# Nanobody mutations against a secretion system C-terminal sorting domain

The target is a secretion system C-terminal sorting domain-containing protein from unclassified Ignavibacteria. Both chains are numbered sequentially from their first residue.

Target sequence: MNNLVPSEFYLGQNYPNPFKEKTTIKYCVAYKTKVQITVYNSEGKEIEKLVDEEKNPGTYEVEFQSAVGSRQLAKGNYFYRLEAGSYSSEKKMQIIK

Starting nanobody: QVQLQESGGGLVQAGGSLKLSCTASGLTLSDRAMGWFRQIARKKREFVASISADGSSTNYLDSVKGRFIISRDDAKNTLYLQMNSLKPEDTAVYYCAARDGFLKMKDPEEYDYWGQGTQVTVSS

A model of the two together, with the target as the first chain:
Amino acid sequence: MNNLVPSEFYLGQNYPNPFKEKTTIKYCVAYKTKVQITVYNSEGKEIEKLVDEEKNPGTYEVEFQSAVGSRQLAKGNYFYRLEAGSYSSEKKMQIIK
Amino acid sequence: QVQLQESGGGLVQAGGSLKLSCTASGLTLSDRAMGWFRQIARKKREFVASISADGSSTNYLDSVKGRFIISRDDAKNTLYLQMNSLKPEDTAVYYCAARDGFLKMKDPEEYDYWGQGTQVTVSS
């Protein structure tokens, strides 16, 4: 919601979920560090890096789309993982038609 | 109380088969990736096989690929390892492991819960 300075790292459940075309992932950064958010398919293969940069403390959102360029992702389960310093967290999301 | 309990180990002749089971209590295995590791004395635990939380994807150590099959039955809260065409080099203590996460992993440091291990001995 807001760019408040959080006391802890956090990875939110994407919304909407399930989704057809677009979904938003909220996350919190507790101290300045490199942040990676990576989307994987059900086989564990990397699909896309949504965030791969240093971030100041704050609350953030990033959008994920089921179609990027000429590639359209199949319906089904996908996963995203936040890595920041020693913190990591994973969530499941579902693409529908 | 979280417990992972392996069973099915034992002595078998080369070329034989064993099926390992790992049943969890105090922990629901659904939504968690799982793996099997093995250890020979004085060596680090070696990755054997892993399976994603939804069961759709697996990884295997190259030397066991085609011989070992990892599977899960979430209704029974149980992980399996079918070991076929066993060789003397497969002799080790086998450990069941679970993650607080969906993705299958090869690194033992990614696993949060461990069983006590079961001995598998393959005689030549």
């Amino acid at each position: 919601m807001n760019n408040l300075v959080p006391s802890e790292f956090y990875l939110g459940q994407n919304y909407p979920n399930p989704f057809k075309e677009k979904t938003t992932i909220k996350y919190c950064v507790a101290y300045k560090t490199k942040v990676q958010i990576t989307v994987y398919n059900s086989e564990g293969k990397e699909i896309e890096k949504l965030v791969d940069e240093e971030k100041n403390p704050g609350t953030y959102e990033v959008e994920f789309q089921s179609a990027v360029g000429s590639r359209q992702l199949a319906k089904g389960n996908y996963f995203y993982r936040l890595e920041a310093g020693s913190y990591s967290s994973e969530k499941k999301m579902q693409i529908i038609k | 109380q979280v417990q992972l309990q392996e069973s099915g180990g034992g002595l078998v002749q080369a070329g034989g088969s064993l099926k390992l089971s790992c049943t969890a209590s105090g922990l629901t295995l659904s939504d968690r990736a799982m793996g099997w590791f093995r250890q020979i004395a004085r060596k680090k635990r070696e990755f054997v096989a892993s399976i994603s939380a939804d069961g759709s994807s697996t990884n295997y150590l190259d030397s066991v690929k085609g011989r070992f099959i990892i599977s899960r039955d979430d209704a029974k809260n149980t992980l399996y390892l079918q070991m076929n065409s066993l060789k003397p080099e497969d002799t080790a203590v086998y450990y069941c492991a679970a993650r607080d996460g969906f993705l299958k992993m090869k690194d033992p440091e990614e696993y949060d819960y461990w069983g006590q291990g079961t001995q598998v001995t393959v005689s030549s």

The structures here are predicted, and each verdict on binding is computed from those predicted interfaces, not measured.

## L103M with K104H

The first round changes two neighbours in CDR3 of the nanobody: L103 becomes methionine and K104 becomes histidine. The parent sequence is the starting nanobody, whose predicted placement on the target is too uncertain to say what either residue touches.

Together, the mutations are expected to reduce affinity. The new model is no more settled than the old one, so M103 and H104 cannot be assigned contacts either. Nothing in the contacts explains the drop, and the two changes cannot be separated. The parent sequence stays as it is.

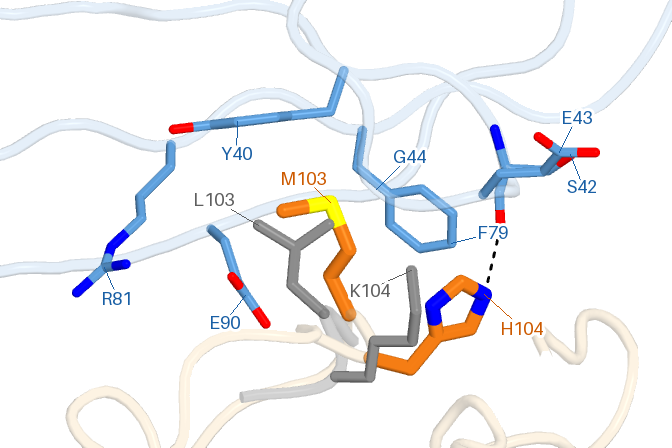
L103M and K104H near target residues Y40, S42, E43, G44, F79, R81 and E90, with the old side chains gray, the new ones orange and the target's residues blue. The close-ups each come from a single predicted structure, whose polar contacts are dashed; the text counts only contacts that most of the models share.

## F102Y

This round turns to the residue just before that pair, replacing F102 in CDR3 with tyrosine. In the parent sequence, F102 has no reliably placed contacts.

F102Y is expected to enhance affinity, and it becomes part of the parent sequence. The complex now settles into a confident arrangement. Y102 lies against F79, E90, K91 and K92 on the target's strands, and its backbone hydrogen-bonds to E90. Tyrosine keeps the aromatic ring of phenylalanine and adds a polar hydroxyl, which probably suits a patch where one aromatic residue sits among charged ones.

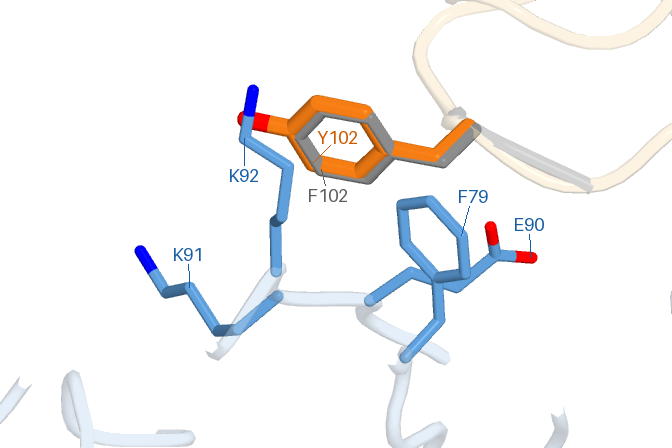
F102Y beside target residues F79, E90, K91 and K92.

## S57E

Attention moves to CDR2, where S57 becomes glutamate. In the parent sequence, the small S57 side chain hydrogen-bonds to the backbone of E43, in a target loop, and also rests against that residue.

The mutation is expected to reduce affinity strongly. With E57 in place, the model no longer gives a trustworthy arrangement, so the serine's contacts have no clear replacement. A likely reason is charge: glutamate brings a second negative group close to the target's own E43. S57 is retained.

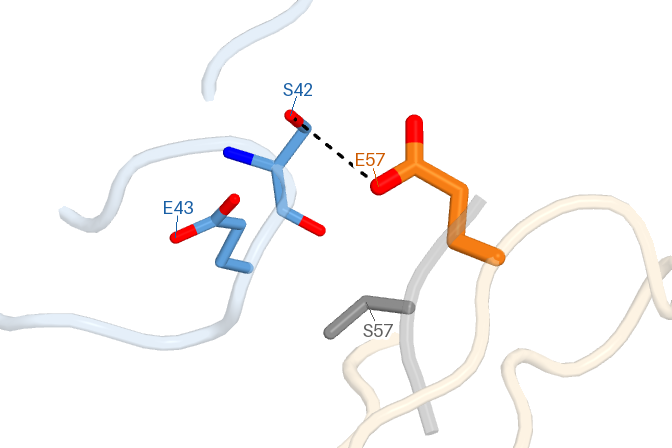
S57E near target residues S42 and E43.

## L103I

L103 is now tested alone, as isoleucine. In the parent sequence, which carries Y102, L103 packs against Y40, F79 and E90 of the target, and its backbone hydrogen-bonds to E90.

Lower affinity is expected from L103I. The predicted arrangement loses its certainty, and I103 has no contacts that can be relied on. Leucine and isoleucine are equally greasy and equal in size, so the difference presumably lies in shape: isoleucine branches closer to the backbone and may fit poorly beside Y102. The parent sequence keeps L103.

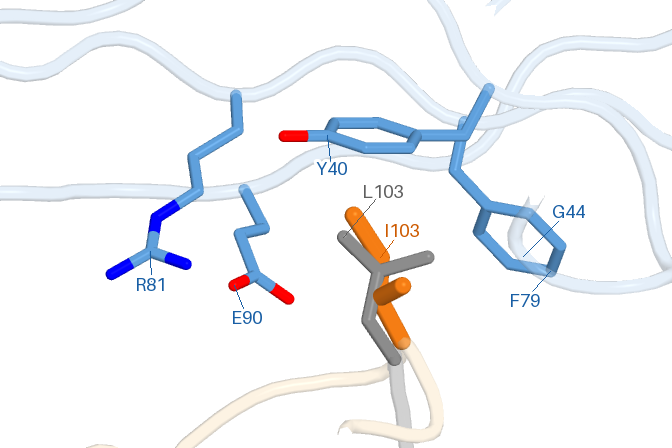
L103I near target residues Y40, G44, F79, R81 and E90.

## E110I

Further along CDR3, E110 becomes isoleucine. The glutamate forms a salt bridge with R81 on a target strand.

This mutation is expected to reduce affinity strongly. No dependable arrangement is predicted for the variant. Isoleucine has no charge and cannot pair with R81, so losing that salt bridge is the probable cause. E110 remains in the parent sequence.

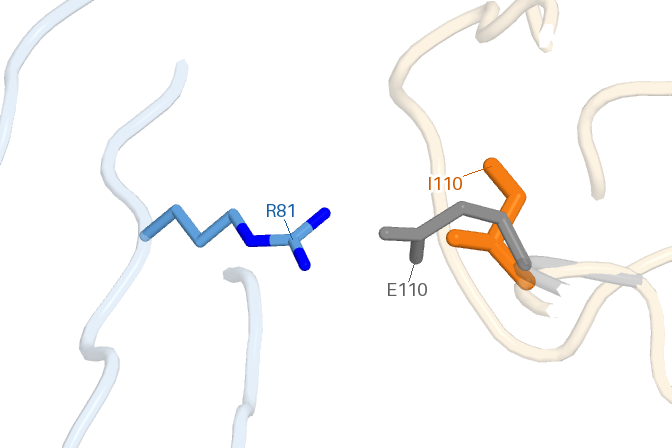
E110I near target residue R81, with the variant laid onto the earlier design's pose.

## Y102I

Here the tyrosine at position 102 gives way to isoleucine. Y102 covers F79, E90, K91 and K92, and holds E90 through a backbone hydrogen bond.

On its own, Y102I is expected to reduce affinity. The model becomes uncertain, and the contacts of I102 cannot be read from it. Isoleucine lacks both the aromatic ring and the hydroxyl, so it may cover this mixed patch less well while L103 is its neighbour. Y102 stays.

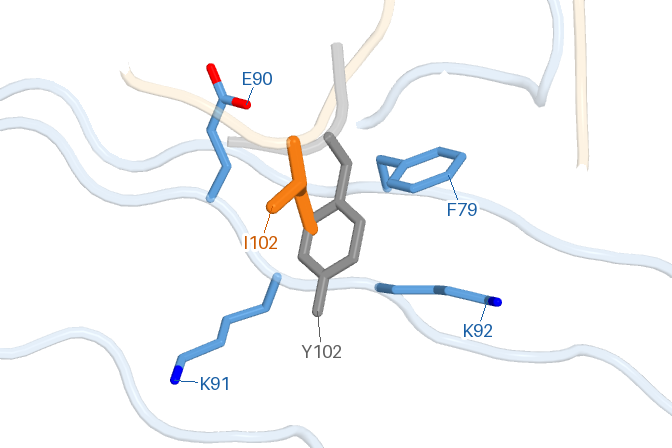
Y102I near target residues F79, E90, K91 and K92.

## L103F

Position 103 is tried again, this time as phenylalanine. The leucine it replaces sits against Y40, F79 and E90, with a backbone hydrogen bond to E90.

L103F is expected to reduce affinity strongly. F103 has no well-defined place in the resulting model. The aromatic ring is bulkier than leucine's side chain, and the space between the nanobody and these target residues may be too tight for it. The parent sequence is unchanged.

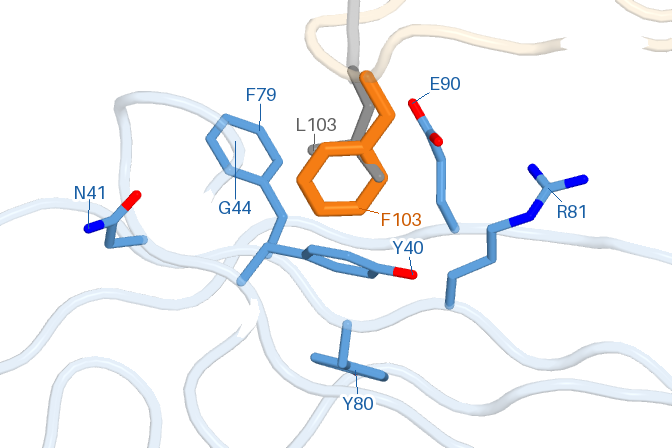
L103F near target residues Y40, N41, G44, F79, Y80, R81 and E90.

## K104Y

The next round replaces K104 in CDR3 with tyrosine. In the parent sequence, the lysine side chain hydrogen-bonds to the backbone of E43 in the target loop.

A loss of affinity is expected. The variant yields no firm arrangement, leaving Y104 without identifiable contacts. Tyrosine is bulky and lacks lysine's positive charge, so it may be a poor match for a loop containing the negative E43. K104 is kept.

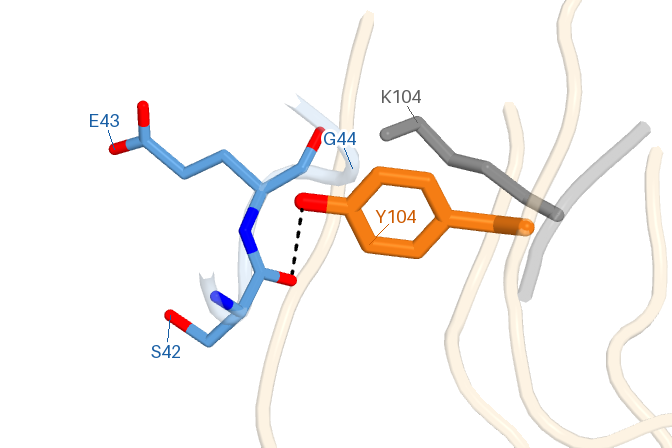
K104Y near target residues S42, E43 and G44.

## S57E with Y102I

Two mutations seen singly are now combined: S57E in CDR2 and Y102I in CDR3. S57 hydrogen-bonds to the backbone of E43 and rests against it, while Y102 covers F79, E90, K91 and K92 and bonds to E90 through its backbone.

The pair is expected to reduce affinity, though less severely than S57E alone. Neither E57 nor I102 can be placed with confidence. The negative charge near E43 remains a plausible problem, but the contacts do not show why the combination fares less badly than the single change. Neither mutation is carried forward.

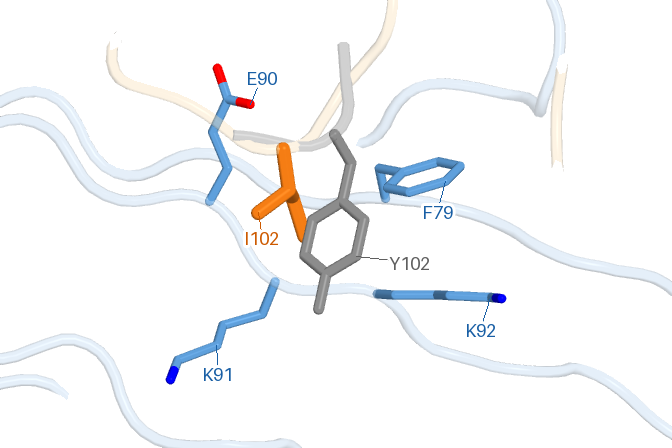
Y102I near target residues F79, E90, K91 and K92.

## Y102I with L103I

This round places isoleucine at both 102 and 103. In the parent sequence, Y102 packs on F79, E90, K91 and K92, L103 packs on Y40, F79 and E90, and both backbones hydrogen-bond to E90.

Together, the mutations are expected to enhance affinity, and both enter the parent sequence. I102 and I103 keep every contact listed for the residues they replace. Elsewhere, D54 gains a salt bridge with K92, the N59 side chain a hydrogen bond to the backbone of E43, and the K104 side chain one to the backbone of S42. Since each isoleucine alone is expected to weaken binding, the benefit belongs to the pair; perhaps the two similar side chains fit together where either one beside its old neighbour does not.

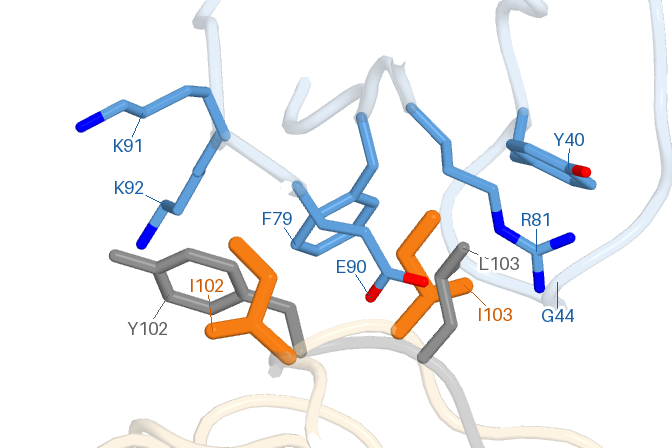
Y102I and L103I near target residues Y40, G44, F79, R81, E90, K91 and K92.

## I102H with K104M

I102 becomes histidine and K104 becomes methionine. I102 packs on F79, E90, K91 and K92, with its backbone bonded to E90. K104 now does more than before: it forms a salt bridge with E43, packs against it, and hydrogen-bonds to the backbone of S42.

The combination is expected to reduce affinity strongly. H102 keeps the backbone bond to E90 but packs only on that residue, and M104 makes just slight contact with S42, E43 and G44. Methionine cannot replace lysine's charge, and the more polar histidine covers less of the patch, but the round does not show which loss matters more. Both parent residues stay.

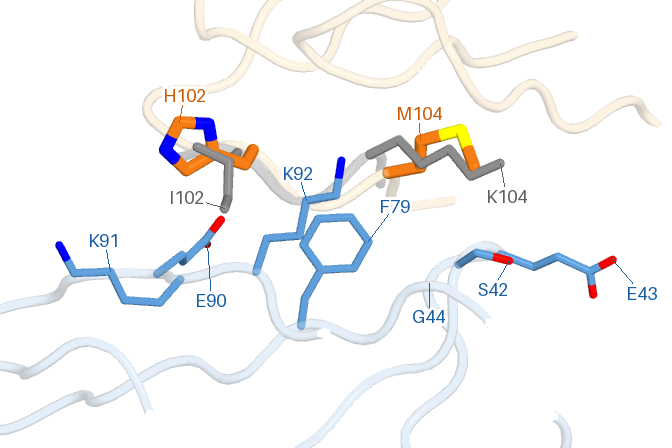
I102H and K104M near target residues S42, E43, G44, F79, E90, K91 and K92.

## I102T

Threonine replaces I102, which packs on F79, E90, K91 and K92 and hydrogen-bonds to E90 through its backbone.

I102T is expected to reduce affinity strongly. Its predicted arrangement is not reliable enough to assign contacts. Threonine is branched like isoleucine but smaller and more polar, so it probably offers too little greasy surface to F79. I102 is retained.

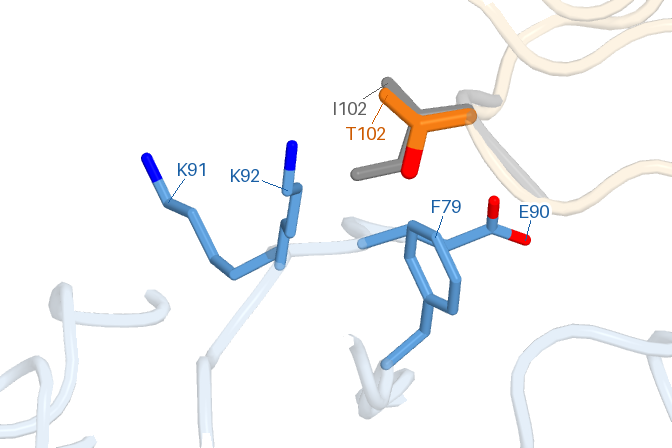
I102T near target residues F79, E90, K91 and K92, with the variant laid onto the earlier design's pose.

## I102H with E110D

Histidine returns at 102, now alongside E110D. I102 covers the F79, E90, K91 and K92 patch and bonds to E90 through its backbone; E110 forms its salt bridge with R81.

A strong reduction in affinity is expected. Neither new residue has a dependable position. Aspartate keeps the negative charge but is shorter than glutamate, so it may not reach R81 as well, though the histidine could equally be responsible. The parent sequence keeps I102 and E110.

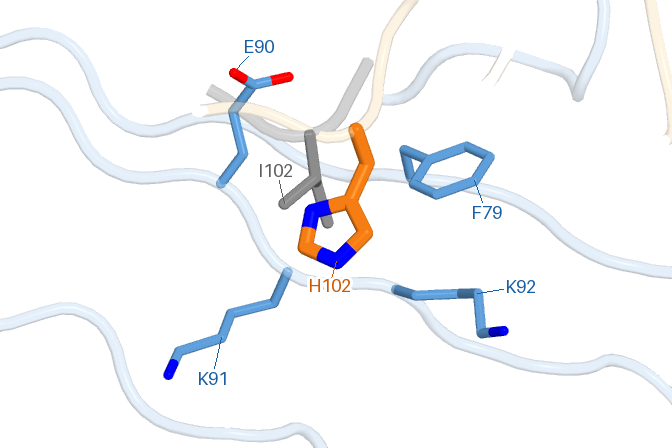
I102H near target residues F79, E90, K91 and K92.

## R99Q with I102R

R99, at the start of CDR3, becomes glutamine, while I102 becomes arginine. R99 forms a salt bridge with E90 although it also lies near the like-charged R81. I102 packs on F79, E90, K91 and K92 and has its backbone bond to E90.

These mutations are expected to reduce affinity strongly. The model gives no clear home to Q99 or R102. Glutamine cannot form the salt bridge, and arginine brings positive charge towards K91 and K92; either could contribute, and the round cannot divide the blame. Neither is adopted.

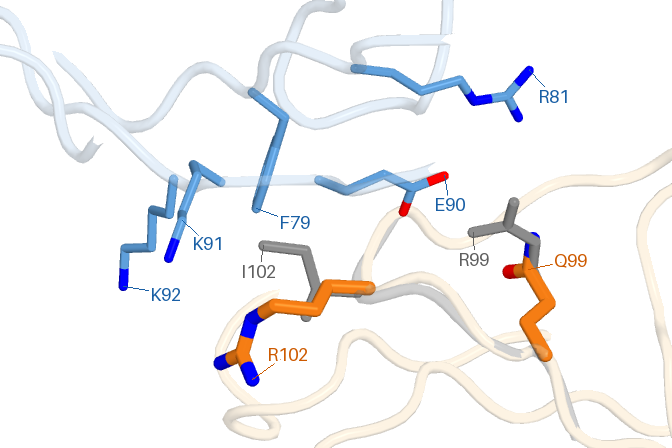
R99Q and I102R near target residues F79, R81, E90, K91 and K92, with the variant laid onto the earlier design's pose.

## R99K

R99 is now changed alone, to lysine. The arginine pairs with E90 and sits close to R81, which carries the same charge.

R99K is expected to reduce affinity. K99 keeps both the salt bridge with E90 and the uneasy proximity to R81, while K104 no longer packs on E43. These contacts explain little of the result; at most, they suggest that keeping the charge is not enough. R99 stays.

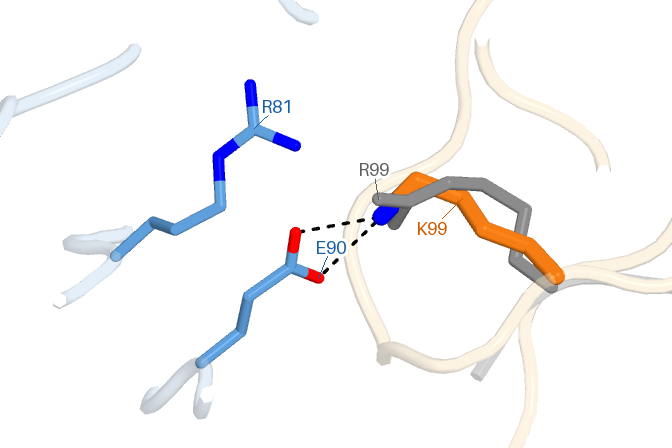
R99K near target residues R81 and E90.

## K104P

K104 becomes proline. In the parent sequence, the lysine forms a salt bridge with E43, packs on it, and hydrogen-bonds to the backbone of S42.

K104P is expected to enhance affinity strongly, and it joins the parent sequence. P104 gives up the lysine's contacts and packs on F79 instead. In CDR2, S56 gains hydrogen bonds to N77 and K92, and the N59 side chain switches its hydrogen bond from the backbone of E43 to that of S42. Proline is compact, nonpolar and rigid, so it may suit the aromatic F79 while steadying the loop.

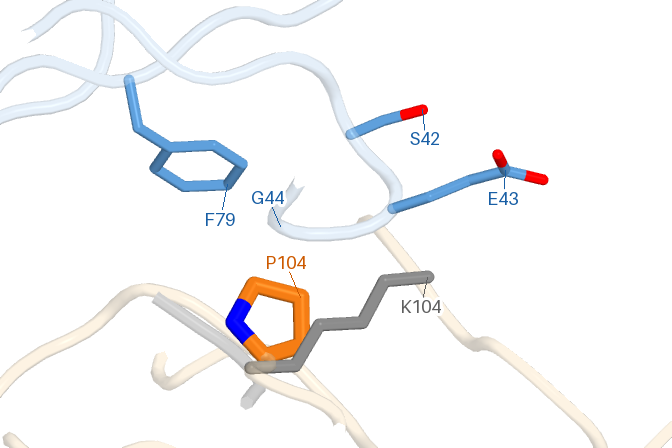
K104P near target residues S42, E43, G44 and F79.

## The resulting design

The best design carries F102I, L103I and K104P relative to the start, and is expected to bind far more strongly than the starting nanobody.

Final nanobody: QVQLQESGGGLVQAGGSLKLSCTASGLTLSDRAMGWFRQIARKKREFVASISADGSSTNYLDSVKGRFIISRDDAKNTLYLQMNSLKPEDTAVYYCAARDGIIPMKDPEEYDYWGQGTQVTVSS

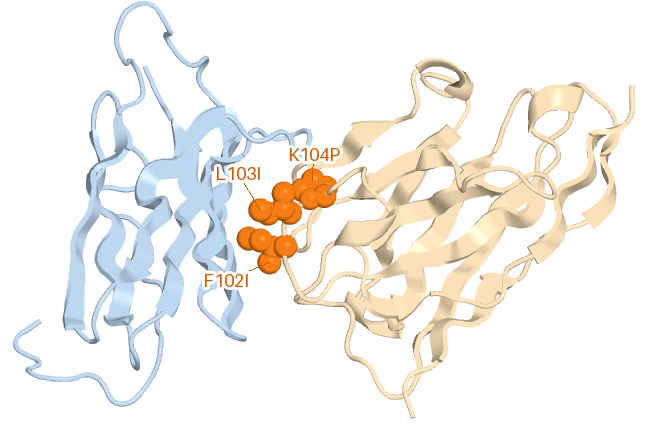
The whole final complex, with the target pale blue, the nanobody pale orange and the side chains that differ from the start shown as orange spheres.

## What this target wants from a binder

The predictions favor a compact, greasy CDR3 tip set against F79 and flanked by charges that match the target's own. In the final model, I102 covers F79, E90, K91 and K92, I103 reaches Y40, F79 and E90, and P104 adds to the cover on F79. The isoleucines are best treated as a unit: neither helps alone beside the older neighbour. At 102, tyrosine is favored over phenylalanine in the starting background, while threonine does badly in the later one. Histidine and arginine also appear only in failing combinations, so their own effects are less certain. At 103, phenylalanine looks too bulky.

At 104, the predictions favor proline over lysine, even at the cost of a salt bridge with E43. Tyrosine is disfavored there; histidine and methionine were tried only alongside other changes.

Around this centre, charge matters. A negative side chain at 110 suits R81, and glutamate is the safer choice, since isoleucine fails and aspartate was tested only with another mutation. At 99, arginine is preferred for pairing with E90, with lysine a weaker substitute.

In CDR2, D54 pairs with K92, while S56 and N59 supply hydrogen bonds to the strands and the S42 loop. These three were never varied, so their value is inferred from contacts alone. Position 57 should stay small and uncharged: glutamate near E43 is predicted to be costly.